Designing a minibinder against kinase binding protein CGI-121

How can a small protein cover a surface where oily side chains lie among charged and polar ones? Burying hydrocarbon is generally favorable, but a polar group stripped of water needs a new partner. This largely helical site on kinase binding protein CGI-121 poses that problem to a three-helix binder of 75 residues. All structures and outcomes here are computed, not measured, so real binding may differ.

Target sequence: MKGLEKIQIMGFRAHIDNVGSTLSWIDEISGDCTIQLMNAPAVAGKKHALHATLHALNAFQEGYNIAHNLGMEICLRTSAQRQISKAINILGLKEGSMEICAVVVGCDDSIIKKMEEFFKRDDDVLIPEENTLKQIYGLSDLEIKSAGGLISLILEKTTLLIIDK

Starting binder: MSEEEERFERIVEKIVEKQVKDLRKAREIWEEAEGDEEAEEYFEERIRRRLKYLILELKIAEIFPEYYEELFEDE

In silico complex, binder last:
Amino acid sequence: MKGLEKIQIMGFRAHIDNVGSTLSWIDEISGDCTIQLMNAPAVAGKKHALHATLHALNAFQEGYNIAHNLGMEICLRTSAQRQISKAINILGLKEGSMEICAVVVGCDDSIIKKMEEFFKRDDDVLIPEENTLKQIYGLSDLEIKSAGGLISLILEKTTLLIIDK
Amino acid sequence: MSEEEERFERIVEKIVEKQVKDLRKAREIWEEAEGDEEAEEYFEERIRRRLKYLILELKIAEIFPEYYEELFEDE
Repeated sequence: MKGLEKIQIMGFRAHIDNVGSTLSWIDEISGDCTIQLMNAPAVAGKKHALHATLHALNAFQEGYNIAHNLGMEICLRTSAQRQISKAINILGLKEGSMEICAVVVGCDDSIIKKMEEFFKRDDDVLIPEENTLKQIYGLSDLEIKSAGGLISLILEKTTLLIIDK
Repeated sequence: MSEEEERFERIVEKIVEKQVKDLRKAREIWEEAEGDEEAEEYFEERIRRRLKYLILELKIAEIFPEYYEELFEDE
């Protein structure tokens, strides 16, 4: 863990016919690496996903992880939720057309190519949409201004998850 | 001082500078709101959260310095 893990954050567009089968396919191709798919509109850009991933990796190294696997820990920390059901409600896959933020940790390039063949790569889905994020995270203009911006406030919530109740 | 120690010290200074800047800006915002006791209580809680945030961020910055360097390059 002291060395950098290969972390890649990618945007996709997809039509999800069945969430369960999509997650099963992800589990099959990932092997020993981690692939976490999240609802891109609820992610405050690449920085937010990366920030949450670094904290999730440290939590596993230090034994403070909330979830049993890294993918779910990334989801909990990205959503700033300690309860898995709440994190899935915010960041989980949904059937139909979907914009996806994918966090990939320690996967070979061949796995990434499989994802790009299965989904439509489009990193523009990672561009934060402020009004959506304000509603999802219940943020006021005063809070945002006081924190130095929307993304800064969300990153703070991600970081403080482990000590908030 | 080793090269890694100097790198970490520079990151620490940037994290601290950002926290001081954000707290000063927050104080200015609350001064403009004057007379609101809820606003004053929110600012007190904001300071406590920023100190906790600083401690946790410094821990990660020691392990992942490249991320924090990139985070501050946009300024």

Each trial mutates the reference, meaning the best design so far, and is compared with it. Target residues are labelled as such, and all others belong to the binder.

1. Problem: What does K18→H + Y53→F do to the starting design? Solution: Predicted binding is stronger, and this becomes the reference. Position 53, in helix 2, still lies against target E156 and T159 and now also meets target L155. Shedding the hydroxyl may suit this partly nonpolar patch. Position 18, in helix 1, only grazes the target in either form, but the effects of the mutations cannot be separated.

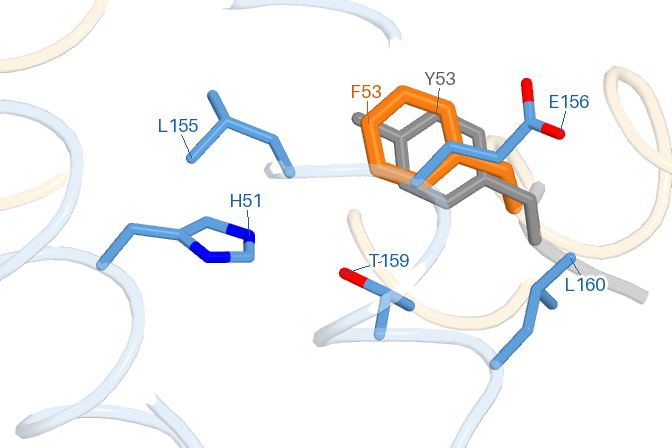
Y53→F with target H51, L155, E156, T159 and L160, showing the old side chain in gray, the new in orange and target residues in blue. Each close-up shows one of several predicted models, with close polar atoms joined by dashes; the discussion ignores those that don't recur across predictions.

2. Problem: How does K52→I + I63→S fare? Solution: Computed binding is about the same, so the reference stays. In helix 2, I52 keeps the lysine's contact with target I163 and adds target L160, while S63 turns a marginal contact into a hydrogen bond to target N58. Helix 1, however, loses packing against target K145, S146 and G148, so gains and losses may cancel.

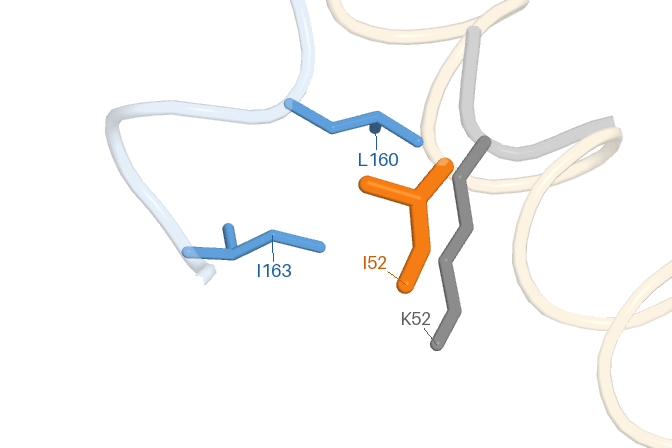
K52→I beside target L160 and I163.

3. Problem: What follows from L71→E + F72→Y in helix 3? Solution: Predicted affinity falls, and the pair is dropped. L71 rests against target K47, L50 and H51, whereas glutamate keeps only the lysine, forming a salt bridge with it. Position 72 loses its faint contact, and Y68 loses a hydrogen bond to target H55. A charge pair seems a poor exchange for leucine's broader packing.

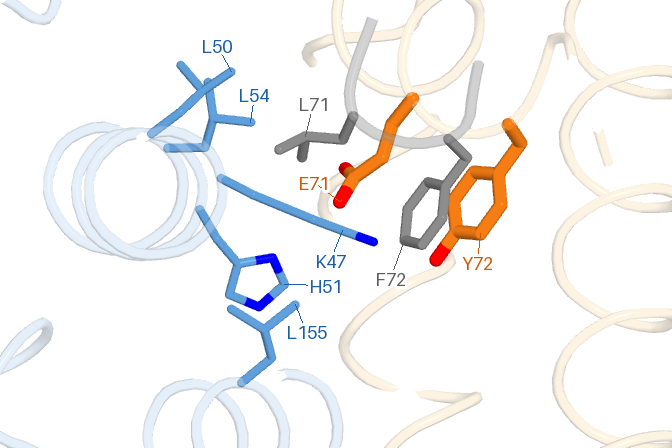
L71→E + F72→Y with target K47, L50, H51, L54 and L155.

4. Problem: What is the effect of Y42→T + F64→S? Solution: The variant underperforms in silico and is set aside. In helix 2, Y42 touches target L142 and hydrogen-bonds to target S146, while threonine makes no lasting contact. Loop residue F64 covers target L54, L57 and N58, while serine reaches only the first. The binder also shifts position, suggesting that one or both rings help to seat it.

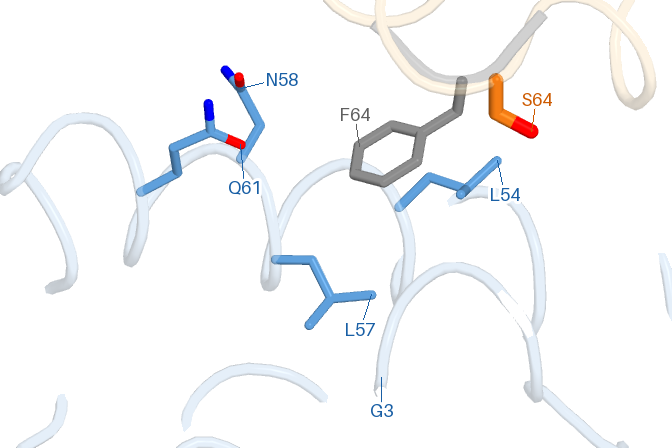
F64→S near target L54, L57, N58 and Q61.

5. Problem: How does the design respond to D22→Q + F53→W? Solution: Predicted binding is far weaker, and the reference stands. Beforehand, D22 in helix 1 hydrogen-bonds to target S152, and F53 fits against target L155, E156 and T159. The variant cannot be placed reliably, so its contacts are unknown. Both new side chains are larger, which makes crowding at either position plausible.

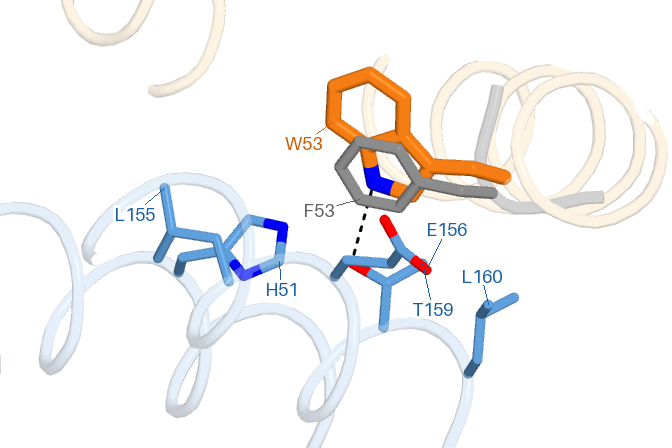
F53→W with target H51, L155, E156, T159 and L160.

6. Problem: What happens with I60→S + Y68→N? Solution: Computed binding goes down sharply, and neither mutation is kept. In the reference, I60 in helix 2 sits against target L54, H55 and N58, while Y68 in helix 3 shares target L54 and hydrogen-bonds to target H55. No dependable arrangement emerges for the variant. Small polar side chains probably cannot replace the cover that this pair gives the leucine.

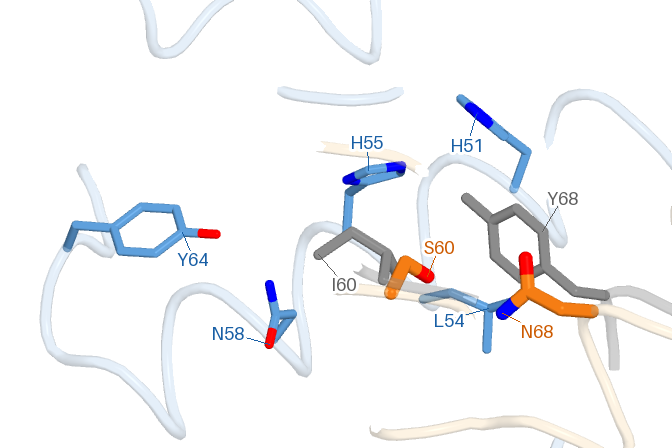
I60→S + Y68→N near target H51, L54, H55 and N58.

7. Problem: What comes of K25→A + I63→K? Solution: The pair is expected to enhance affinity and is carried forward. Where I63 only brushes the target, K63 lies along target N58, hydrogen-bonds to it and forms a salt bridge with target E62. A long, positive side chain plausibly suits this polar edge. In helix 1, A25 gives up the lysine's packing on target G148, though it may also contribute because alanine favors helices.

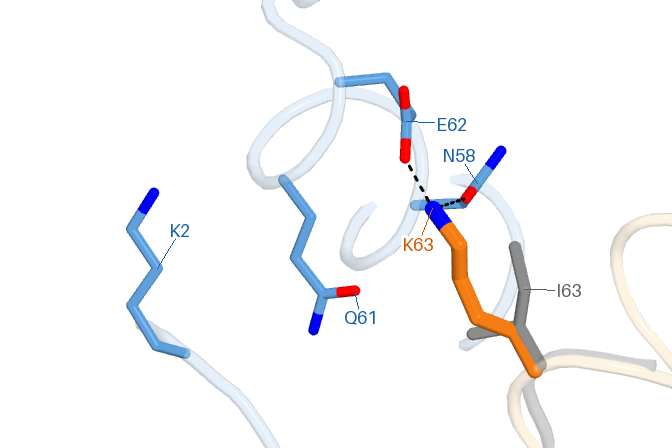
I63→K with target K2, N58, Q61 and E62.

8. Problem: What does R46→Q do in helix 2? Solution: Predicted affinity is essentially unchanged, and arginine stays. R46 touches target A147 and pairs with target E156, whereas glutamine merely skims target S146. R50 also loses its salt bridge to target E156 but gains a hydrogen bond to the backbone of target S146, which may partly compensate.

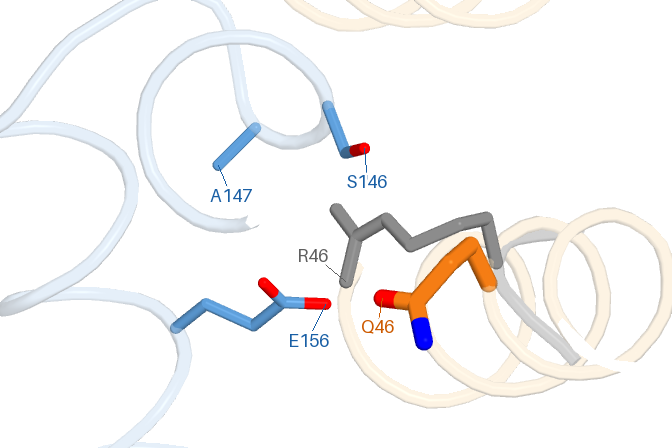
R46→Q beside target S146, A147 and E156.

9. Problem: How does E75→Q, at the end of the chain, compare? Solution: It is expected to reduce affinity and is not adopted. E75 forms a salt bridge with target K47, while glutamine makes only glancing contact with target K46 and K47. Glutamate and glutamine are similar in size, so this single mutation points to the negative charge as the useful feature.

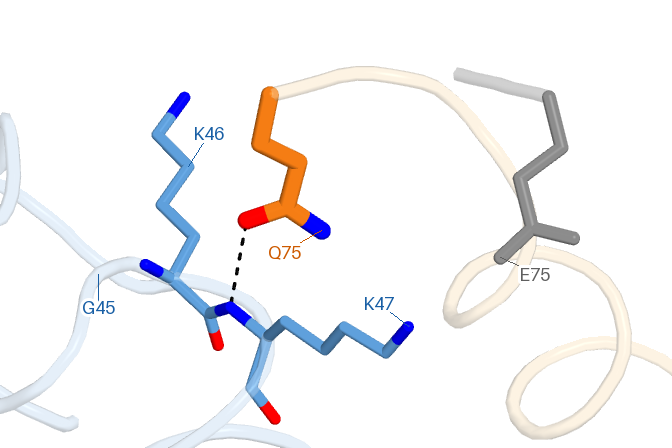
E75→Q with target G45, K46 and K47, the old binder overlaid on the new pose.

10. Problem: What is the result of I29→V in helix 1? Solution: Predicted affinity rises, giving a new reference. Valine meets target L142, K145 and S146 just as isoleucine does, but a backbone-to-backbone hydrogen bond appears between A26 and target S146. Trimming a carbon may let the helix settle closer without sacrificing packing.

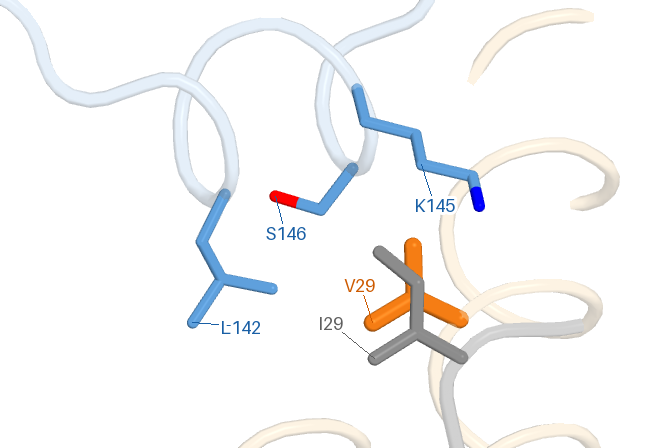
I29→V with target L142, K145 and S146.

11. Problem: What does R46→Q do now that V29 is present? Solution: Predicted binding is weaker, so R46 remains. As in trial 8, positions 46 and 50 lose their salt bridges to target E156, and R50 bonds to the backbone of target S146. This time V29 also loses contact with that serine, and the backbone hydrogen bond from A26 gives way to simple packing. These extra losses may explain why the same mutation costs more in this background.

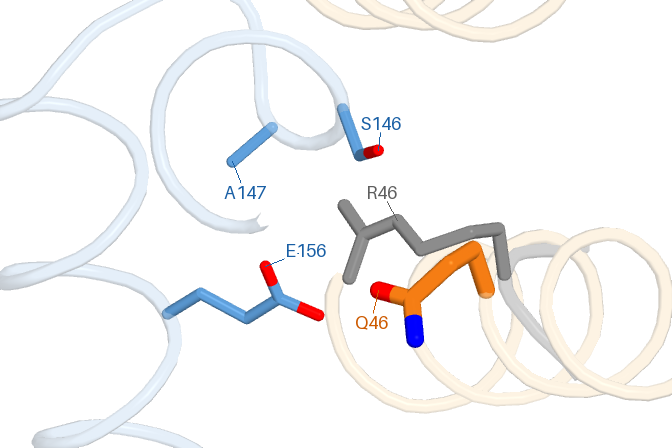
R46→Q with target S146, A147 and E156.

12. Problem: Where does R46→K + R49→H lead? Solution: Computed binding holds roughly level, and the reference is retained. Lysine preserves the salt bridge to target E156. One turn along helix 2, H49 still touches target L160 but lacks the arginine's bridges to target E156 and D164. New packing elsewhere, including F53 on target L160 and L56 on target I162, may offset that loss.

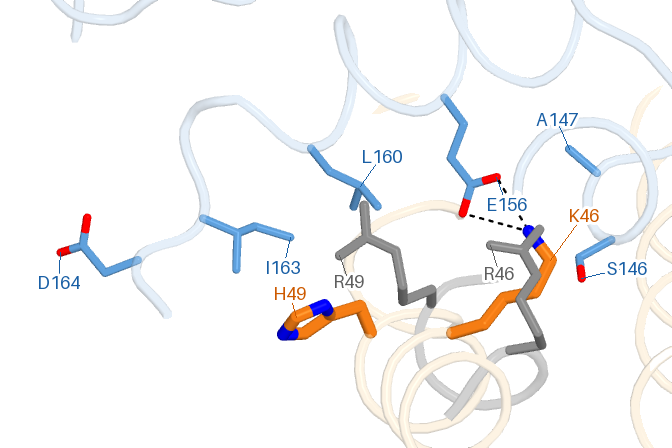
R46→K + R49→H near target E156, L160, I163 and D164.

13. Problem: How does A25→T + E70→G turn out? Solution: Predicted affinity falls steeply, and both mutations are discarded. A25 nestles against target S146, whereas threonine hardly engages the target, and A26 loses its backbone hydrogen bond. Position 70 has only a faint contact with target L50 to lose. These changes seem small for so large an effect. Branched threonine might hinder close approach, or glycine might destabilize helix 3.

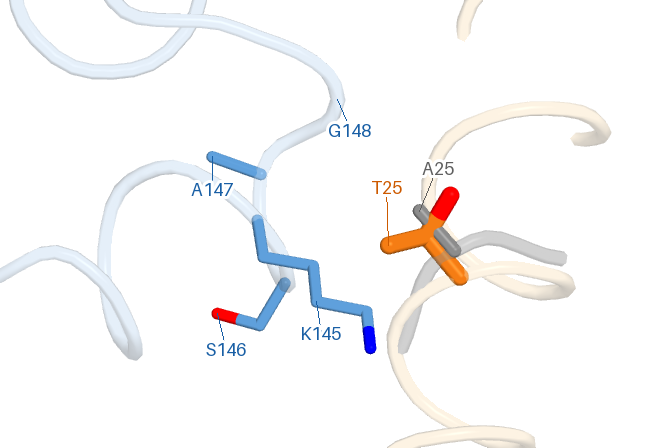
A25→T beside target K145, S146, A147 and G148.

14. Problem: What changes with Y67→F + D74→E? Solution: Computed binding goes down, leaving the reference in place. Y67, in helix 3, hydrogen-bonds to the backbone of target I7 and contacts target I7, L50 and L54. Phenylalanine lies against target E5, K6, I7 and L54 without that bond, so the hydroxyl may matter here. Loop position 74 makes no stable contact in either form, but E75 loses its bridge to target K47, another possible cause.

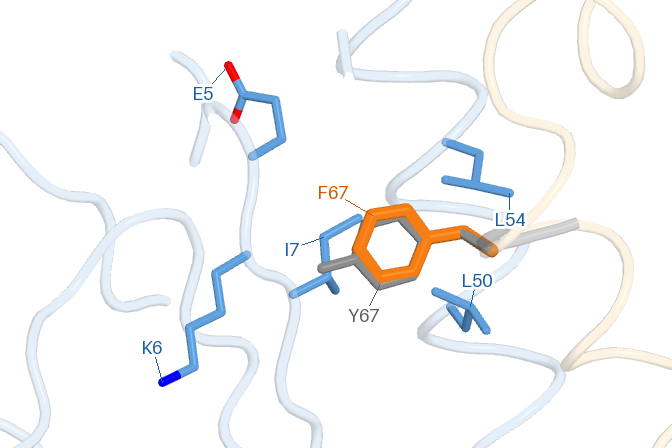
Y67→F with target E5, K6, I7, L50 and L54.

15. Problem: How does K21→R in helix 1 perform? Solution: It roughly ties with the reference in silico and is not kept. Lysine has no persistent partner on the target, while arginine hydrogen-bonds to target S152. The new bond may only repay the cost of displacing water and ordering a flexible side chain.

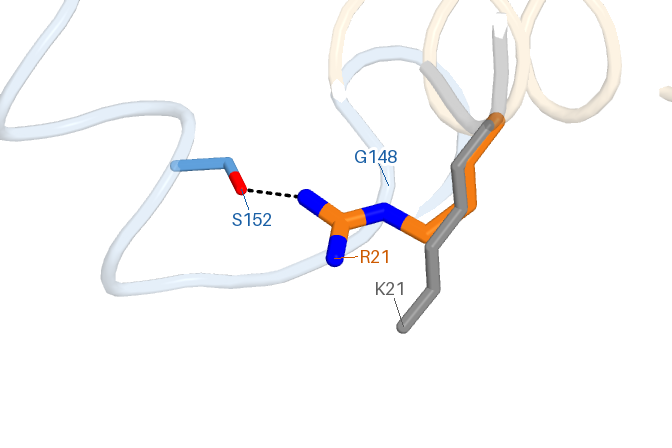
K21→R near target G148 and S152.

16. Problem: What results from D22→N + E70→K? Solution: The variant outperforms the reference in silico and replaces it. Like aspartate, N22 touches target A147 and hydrogen-bonds to target S152, but it also bonds to the backbone of target A147, probably because its amide can donate a hydrogen. Position 70 still only grazes target L50, while Y67 gains contact with target K6. Neither mutation is tested alone, so the credit remains open.

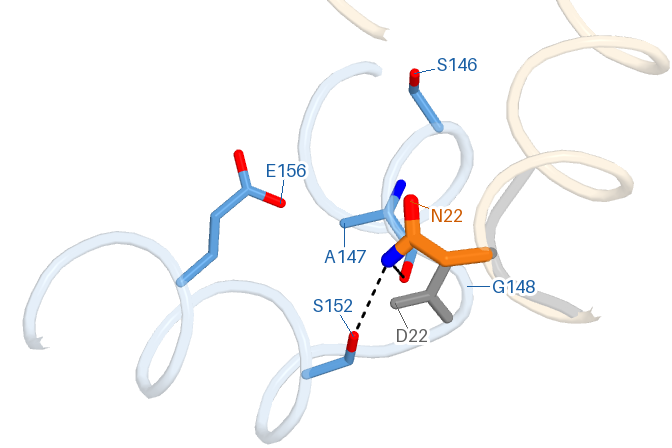
D22→N with target S146, A147, G148, S152 and E156.

The best design overall is that of trial 16, which carries K18→H + D22→N + K25→A + I29→V + Y53→F + I63→K + E70→K. Its predicted binding is far stronger than that of the start, and its interface is modelled with confidence.

Final binder: MSEEEERFERIVEKIVEHQVKNLRAAREVWEEAEGDEEAEEYFEERIRRRLKFLILELKIAEKFPEYYEKLFEDE

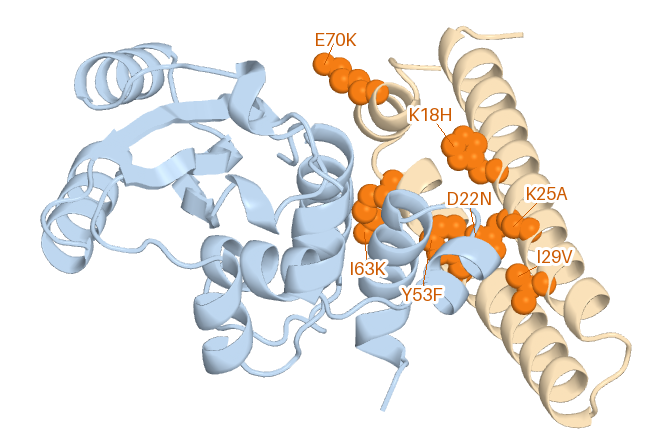
The final complex, with the target in pale blue, the binder in pale orange and side chains that differ from the start as orange spheres.

What does this target want from a binder? The predictions favor substantial nonpolar side chains along helices 2 and 3 and the loop between them. F53 and L56 lie around target T159, I60, F64, Y67 and Y68 surround target L54, and L71 meets target L50. Among them, E57 hydrogen-bonds to target H51, H55 and T159, though no trial tests it.

Around that core, the predictions favor complementary charges: a negative residue at 75 for target K47, and positive ones at 63 for target E62 and at 46 for target E156. Helix 1 appears to prefer compact side chains, alanine at 25 and valine at 29, with asparagine at 22 bonding to the target backbone.

The changes to avoid, mostly inferred from paired mutations, are small or polar replacements in the nonpolar core, extra bulk at 22 or 53, threonine at 25, glycine within helix 3, and loss of the hydroxyl at 67 or the charge at 75.